Redesigning a minibinder for a bacterial DUF2383 protein

The target is a bacterial DUF2383 domain-containing protein: MRFDQTRDILQHQVADYHRSLSRLYRDCTLQNASPRNRLMLDYLSDHESKLAQAIDEFMAEAPHEALDYWFKRIERPFPVADPALLDKASLTDLDRLTGAAVQFKSDLIAFYDHLLLQCDSETTTTLFQTLRDQEDKALKRLIRHAQGLADL

The starting minibinder is: MSRRQRITRDSLKRAFSILDAEGENGDSEPLQTLRIKALLLLFFASDDDFDEDFEDVVDDFFDAFEDYLENN

In silico complex, binder last:
Amino acid sequence: MRFDQTRDILQHQVADYHRSLSRLYRDCTLQNASPRNRLMLDYLSDHESKLAQAIDEFMAEAPHEALDYWFKRIERPFPVADPALLDKASLTDLDRLTGAAVQFKSDLIAFYDHLLLQCDSETTTTLFQTLRDQEDKALKRLIRHAQGLADL
Amino acid sequence: MSRRQRITRDSLKRAFSILDAEGENGDSEPLQTLRIKALLLLFFASDDDFDEDFEDVVDDFFDAFEDYLENN
């Protein structure tokens, strides 16, 4: 792990992860996805793009001192937006696509949970707990969105 | 955006502005925590996120915000 400061984790890992996921979903849309899966991919791509933008906006306005926390040791690697999780079946099988999206969000939530286990700053705990809870809520919402698409 | 959502976002923006001004005169962990929370709620809340659970989180924030102002 190269990034141990809150500022670097948010700027160089979290925001980049969201941007990479948005690009990954968009690329899948261009690969002859079924009409239903294109709707889900558009939703997922837009969602991740908005999260990356939210991190960028937060970093621009946040007090510098609040982002100075240094984690002592981060033993869990930051997750990778692995294209292999979006296989050929994900282009036409909505459950397969949804499962991959759930995995990407679950990986990020697990990373936040790892940070929270070792965090001894109230400000830093509030930051990552809020981000973790928003991801959990977004995970439940994407499942509900996929269920709505399945009924079409 | 609903009227309630707009009022909530305007209130968070106003609270952040007040907290940001407080930081210019001195900083503390309680102040930094409130500034971070207000900003996160403002930027990460979307139209889809606005529900009763989110409103409870915002109410808890404003309770802490008012307590801070009364003690400082």

All structures and binding effects here are computed predictions and should not be taken as experimental measurements.

Is the binder variant I36A/D49Q worth pursuing for binding?

Prediction: No, it binds far worse than the starting design, which remains the template, the best design so far. Ile36, in the binder's second helix, nestles among the target's Phe58, Pro63, Ala66, Thr123 and Leu127, a largely nonpolar patch that alanine hardly reaches. In the loop after that helix, Gln49 still touches target Arg141 but loses aspartate's salt bridge. Lost packing is a plausible cause, though the two changes are not separated.

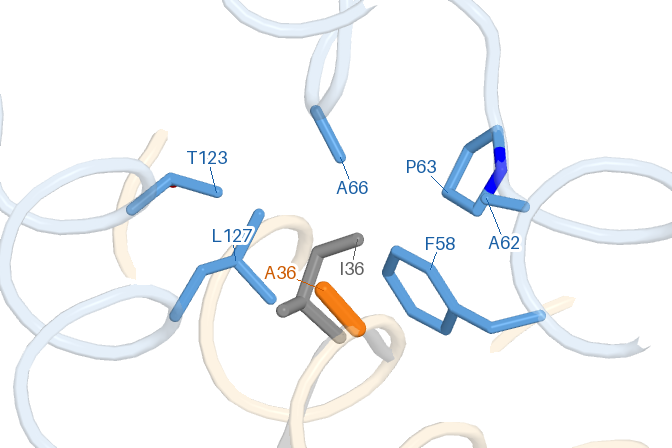
I36A among target Phe58, Pro63, Ala66, Thr123 and Leu127, with the old side chain gray, the new one orange and target residues blue. The close-ups each come from a single predicted structure, whose polar contacts are dashed; the text counts only contacts that most of the models share.

Would I36V/L40N tighten or loosen the grip on the target?

Prediction: Loosen it. Valine keeps most of isoleucine's contacts. One helical turn along, binder Leu40 lies against the target's Phe58, Leu127 and Thr130. Asparagine gives up the first two and hydrogen-bonds to Thr130 and the Thr126 backbone. Those bonds may be poor compensation for uncovering a hydrophobic surface.

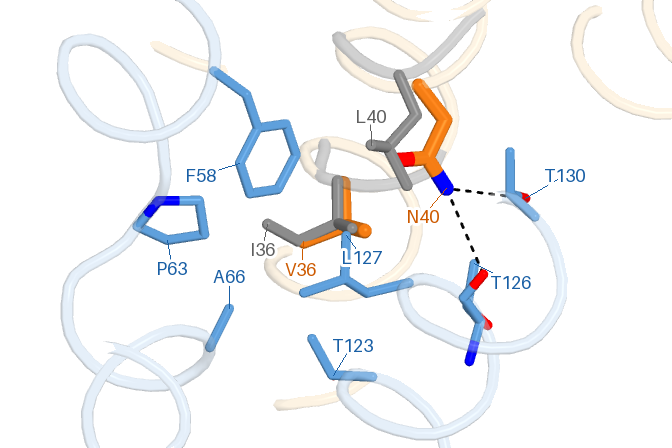
I36V/L40N beside target Phe58, Pro63, Thr126, Leu127 and Thr130.

Is the F16V/E29D variant expected to bind the target more strongly?

Prediction: No, it appears comparable, and the template stays. Phe16, in the binder's first helix, only grazes target Glu61, so valine has little to lose. Glu29, early in the second helix, hydrogen-bonds to the target's Ser121 and the backbone of Glu122 and Thr123. The shorter aspartate loses these bonds, which suggests they are not essential.

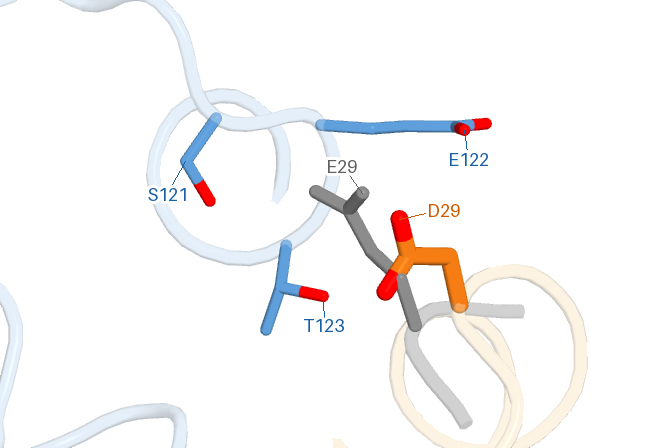
E29D beside target Ser121, Glu122 and Thr123.

Does D49S bring about stronger binding than the template's?

Prediction: No, binding is about the same, and the change is not kept. Serine in this binder loop gives up the salt bridge to target Arg141 and only brushes that residue and Gln134. The bridge seems dispensable, which points to I36A as the likelier source of the earlier loss with I36A/D49Q.

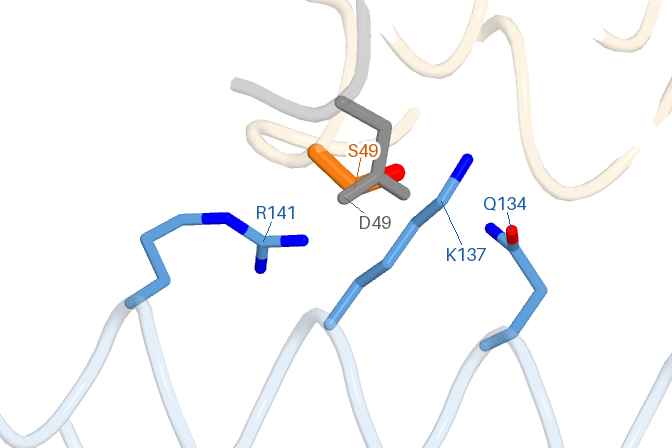
D49S near target Gln134, Lys137 and Arg141.

What is the effect of F16V/R35W/K37N on binding?

Prediction: Strongly negative. In the binder's second helix, tryptophan touches target Pro63 as Arg35 does, while Asn37 loses lysine's packing against target Thr126 and its hydrogen bond to Thr130. Both F16V and the loss of that bond appear in the tolerated F16V/E29D, so the missing lysine packing or the bulky tryptophan is more suspect.

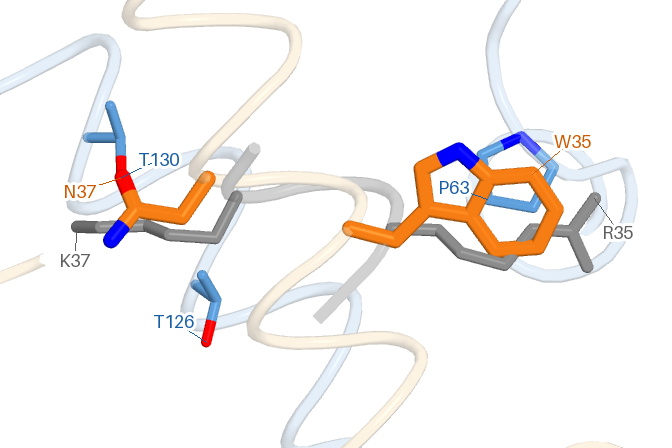
R35W/K37N beside target Pro63, Thr126 and Thr130.

Is the F43L/D63E variant worth pursuing for binding?

Prediction: Yes, it binds better and becomes the template. Late in the binder's second helix, Phe43 rests on the target's Glu57, Phe58 and Glu61. Leucine trades Glu61 for Ala54, perhaps a better match for a nonpolar side chain. The binder's loop also gains a salt bridge from Asp48 to target Lys50 and a hydrogen bond from Asp49 to target Gln134. Binder position 63 makes no lasting contact either way, so F43L is the likelier contributor, though it is not tested alone.

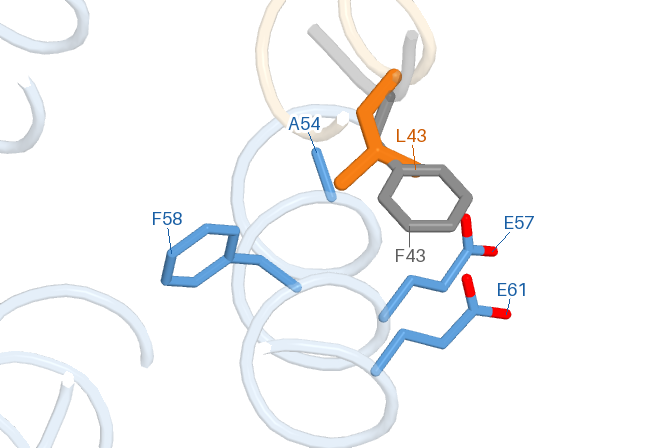
F43L against target Ala54, Glu57, Phe58 and Glu61.

Would I36V alone tighten or loosen the grip?

Prediction: Tighten it, so Val36 joins the template. Valine keeps the target's Phe58, Pro63 and Leu127 and exchanges Ala66 for Thr123, while binder Asp51 gains a salt bridge to target Lys137. Branched like isoleucine but one carbon smaller, valine may let the helix settle while still covering the patch. This also implicates L40N in the earlier loss with I36V/L40N.

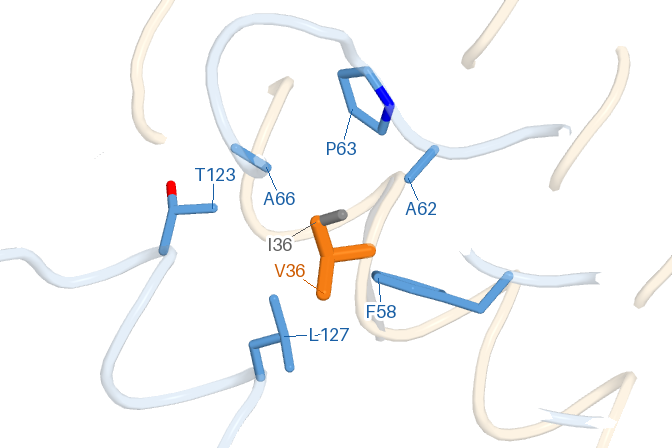
I36V among target Phe58, Pro63, Ala66, Thr123 and Leu127.

Is the E29Q/L40V/D51A variant expected to bind more strongly?

Prediction: No, it appears to bind far more weakly. Gln29 reduces glutamate's network to a hydrogen bond with target Thr123, Val40 no longer reaches target Leu127, and Ala51 in the binder's loop loses salt bridges to target Lys137 and Arg141. Since E29D is tolerated, the shorter side chain at 40 or the lost charge at 51 may matter more.

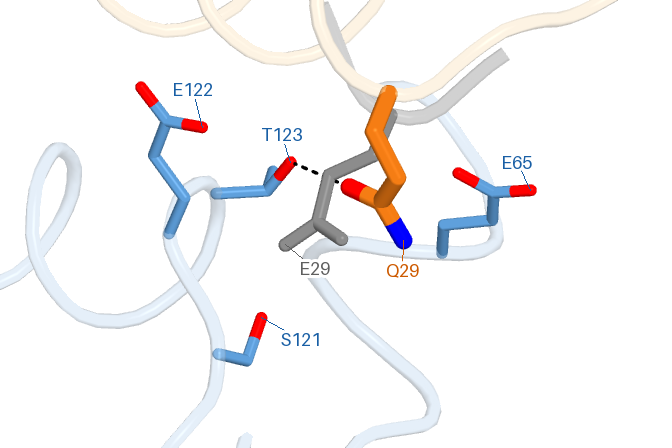
E29Q near target Ser121, Glu122 and Thr123.

Does L39A/L43H/F44S bring about stronger binding than the template's?

Prediction: No, binding weakens. All three changes strip hydrophobic bulk from the binder's second helix. Ala39 keeps target Phe58 but loses Glu61 and Ala62. His43 leaves target Ala54 and hydrogen-bonds to Glu57 and Glu61. Ser44 replaces packing against target Thr130, Leu131 and Gln134 with a hydrogen bond to Gln134. Polar groups must shed water to form such bonds, so they may not repay the lost packing.

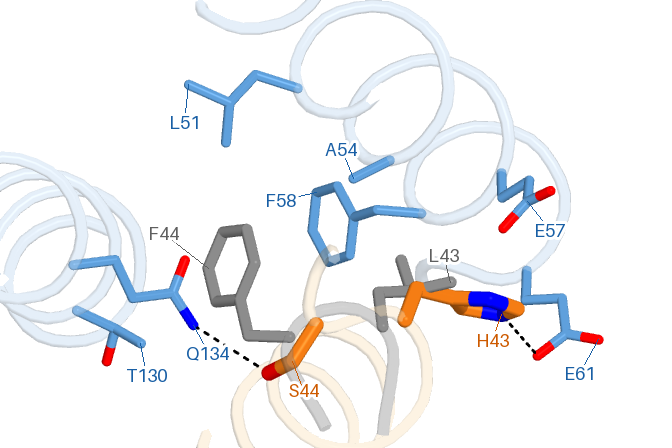
L43H/F44S beside target Ala54, Glu57, Phe58, Glu61, Thr130 and Gln134.

What is the effect of V36M/D51E on binding?

Prediction: Strongly negative. Methionine keeps valine's partners and adds target Thr126, but binder Glu29 loses hydrogen bonds nearby, hinting that the longer side chain crowds the helix. Glu51 retains aspartate's charge yet loses the salt bridges to target Lys137 and Arg141. Extra length at either position could be responsible.

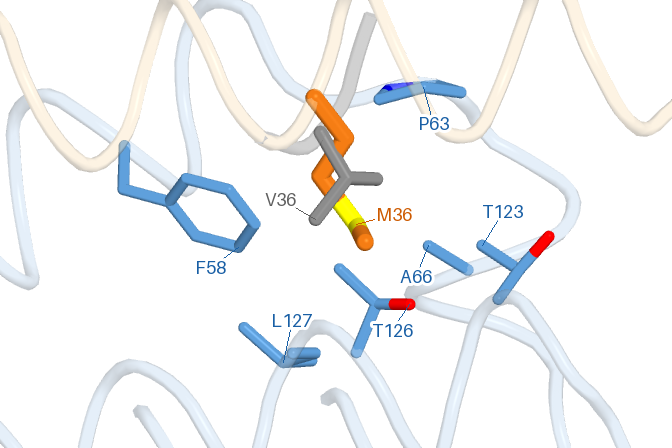
V36M among target Phe58, Pro63, Thr123, Thr126 and Leu127.

Is the D27Y/R35N variant worth pursuing for binding?

Prediction: No, it binds far worse. Asp27, in the loop before the binder's second helix, sits near the like-charged target Glu65. Tyrosine removes that repulsion and touches target Pro63, which binder position 35 also still contacts. Binder Glu29 loses hydrogen bonds to target Ser121 and Thr123, but similar losses are tolerated with E29D, so the contacts do not clearly explain the drop.

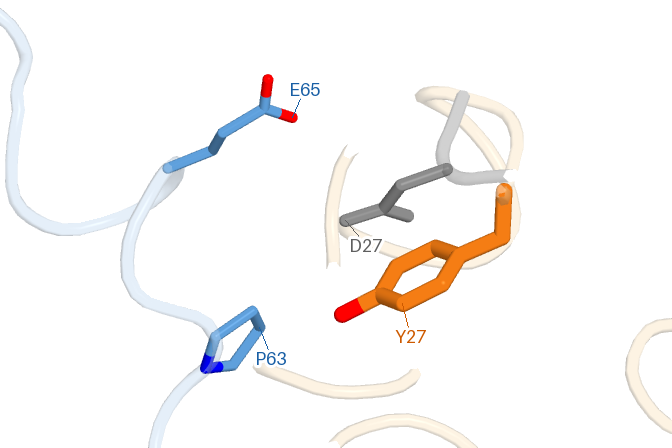
D27Y near target Pro63 and Glu65.

Would L40R/D48N tighten or loosen the grip?

Prediction: Loosen it greatly. The binder cannot be placed reliably, so its new contacts are unknown. In the template, Leu40 covers target Phe58, Leu127 and Thr130, where a long, charged arginine would probably be costly to bury. Binder Asp48 bonds to target Arg141 through its backbone, which asparagine could in principle also do.

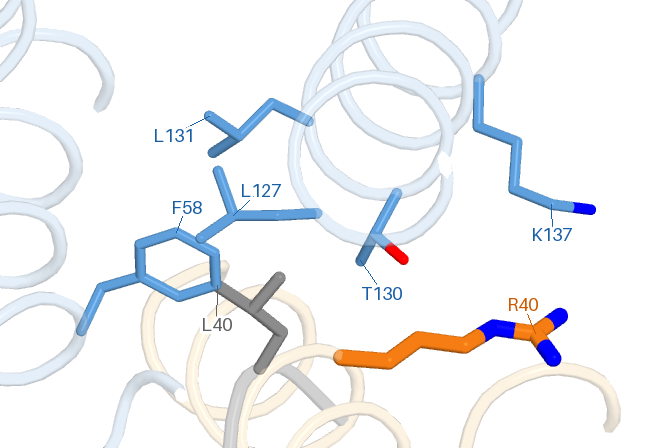
L40R with target Phe58, Leu127, Thr130 and Leu131.

Is the Q32N/D49S variant expected to bind more strongly?

Prediction: Yes, it appears stronger, and both changes enter the template. In the binder's second helix, Gln32 touches target Glu65 and Thr123, whereas the shorter asparagine rests against Pro63. Ser49 gives up a hydrogen bond to target Gln134 and the salt bridge to Arg141. D49S alone is neutral on the starting design, so Q32N may supply the gain, though the contacts offer no clear reason.

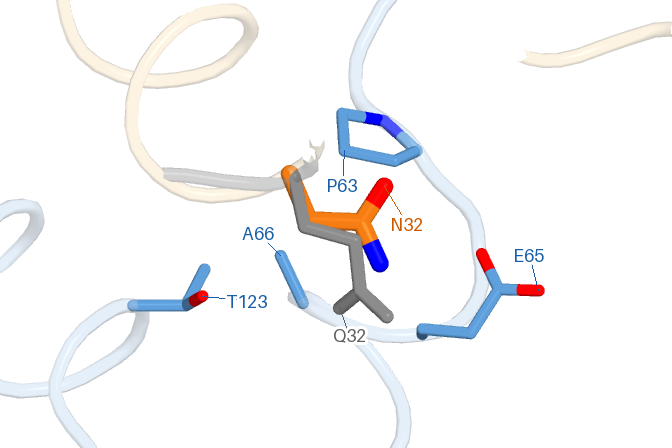
Q32N near target Pro63, Glu65 and Thr123.

Does T33A bring about stronger binding than the template's?

Prediction: No, binding is about the same, and Thr33 stays. Alanine at this second-helix position loses threonine's side-chain hydrogen bonds to target Thr123 and its contact with Thr126, but still touches Glu122 and bonds to Thr123 through its backbone. Binder Glu29 picks up a hydrogen bond to target Thr123, which may compensate.

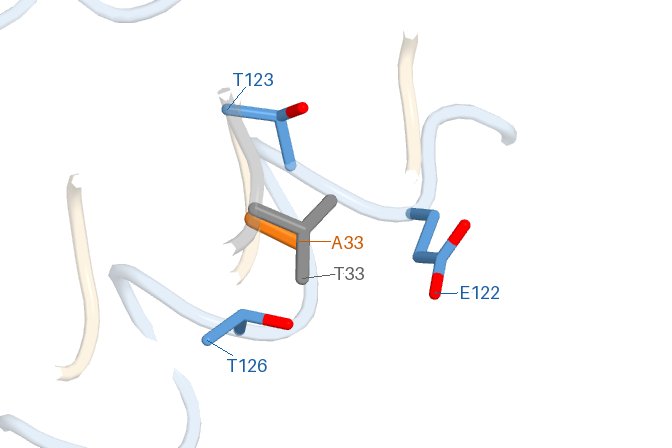
T33A beside target Glu122, Thr123 and Thr126.

What is the effect of V36I/L43V/D48E on binding?

Prediction: Neutral. Ile36 regains target Ala66, Val43 keeps leucine's partners, and Glu48 in the binder's loop adds a hydrogen bond to target Tyr43 and a salt bridge to Arg141. Because valine outperforms isoleucine at 36 when tested alone, a loss there may cancel a gain elsewhere. The template is unchanged.

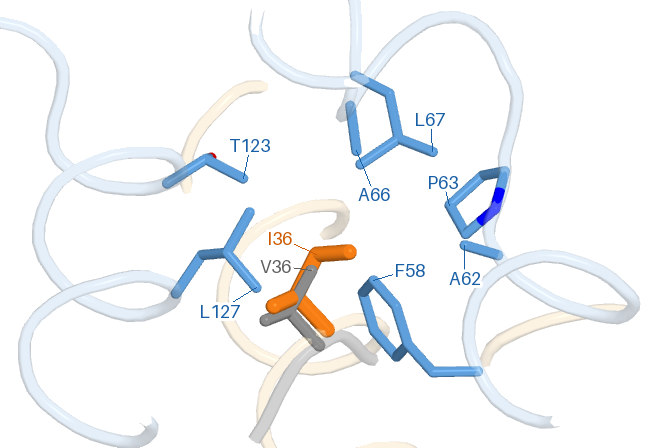
V36I among target Phe58, Pro63, Ala66, Thr123 and Leu127.

Is the T33Y/L39W/D48E variant worth pursuing for binding?

Prediction: No, it binds far worse, and no trustworthy bound arrangement emerges. In the template, binder Thr33 sits against target Glu122, Thr123 and Thr126, and binder Leu39 against target Phe58, Glu61 and Ala62. Large aromatic rings may not fit in one or both places. D48E is less suspect, having appeared in a neutral variant.

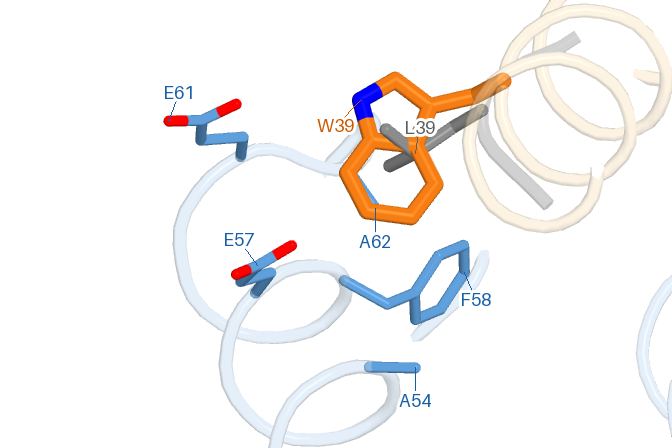
L39W with target Glu57, Phe58, Glu61 and Ala62.

Would F44L/A45I/D53S tighten or loosen the grip?

Prediction: Tighten it, and all three changes are kept. Leu44 retains only target Gln134 from phenylalanine's partners, and binder position 45 has no lasting contact before or after. Ser53, in the third helix, hydrogen-bonds to target Lys137, which aspartate only skims. Binder Asp48 also gains a hydrogen bond to target Tyr43 and a salt bridge to Arg141. The changes may together seat the loop better, but none can be credited alone.

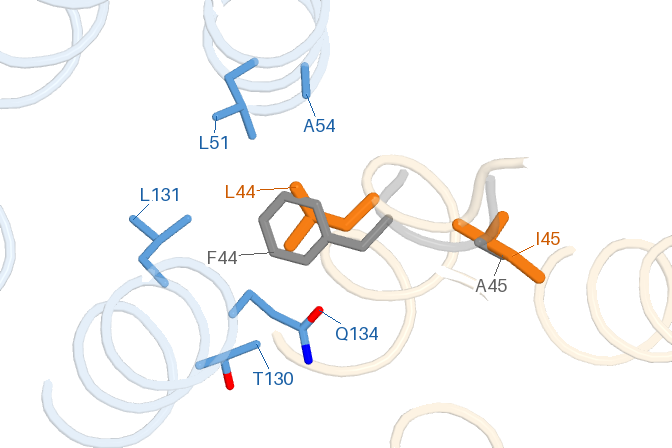
F44L/A45I near target Leu51, Ala54, Thr130, Leu131 and Gln134.

Is the R35Y/V36T/L39K variant expected to bind more strongly?

Prediction: No, it appears far weaker, with a placement too uncertain to read contacts from. The template's Val36 and Leu39 both cover target Phe58, so threonine and lysine would bring a hydroxyl and a charge to a hydrophobic surface. That is a likely cause, although replacing binder Arg35 beside target Pro63 may contribute.

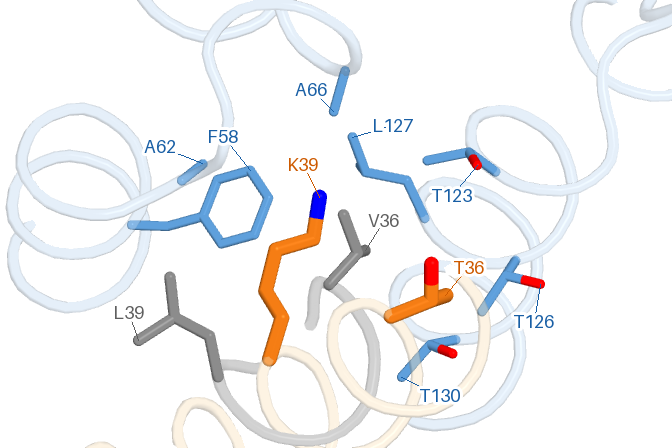
V36T/L39K laid onto the template's pose, with target Phe58, Ala62, Thr123 and Leu127.

The best design overall carries Q32N/I36V/F43L/F44L/A45I/D49S/D53S/D63E and is predicted to bind far better than the start, with a confidently modelled interface. Its sequence is: MSRRQRITRDSLKRAFSILDAEGENGDSEPLNTLRVKALLLLLLISDDSFDESFEDVVDDFFEAFEDYLENN

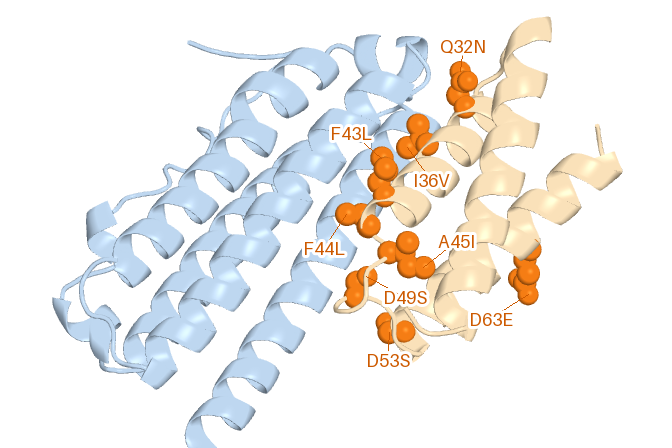
The whole final complex, with the target pale blue, the binder pale orange and side chains that differ from the start as orange spheres.

The predictions favor a binder whose second helix lays medium-sized aliphatic side chains over the target's Phe58, Leu127 and their neighbors. That means valine at binder position 36 and leucine at 39, 40 and 43. The preference at 36 is tested alone, while the others are inferred from combined changes. Variants with alanine at 36 or 39, methionine at 36, tryptophan at 39, valine at 40, or polar or charged residues at any of these four positions all fare worse, even when they add hydrogen bonds.

Around that core, the favored binder has Asn32 and Arg35 against target Pro63, and Lys37 against target Thr126 and Thr130. At the far end, binder Leu44 meets target Gln134, binder Asp48 meets target Tyr43 and Arg141, and binder Ser53 meets target Lys137. The side-chain bonds of binder Glu29, Thr33 and Asp49 appear more negotiable. Asp51 is prudent to keep, since both variants replacing it fare far worse, although it makes no steady contact in the final complex. The predictions also discourage large aromatics at binder positions 27, 33 and 35, each tried only alongside other changes.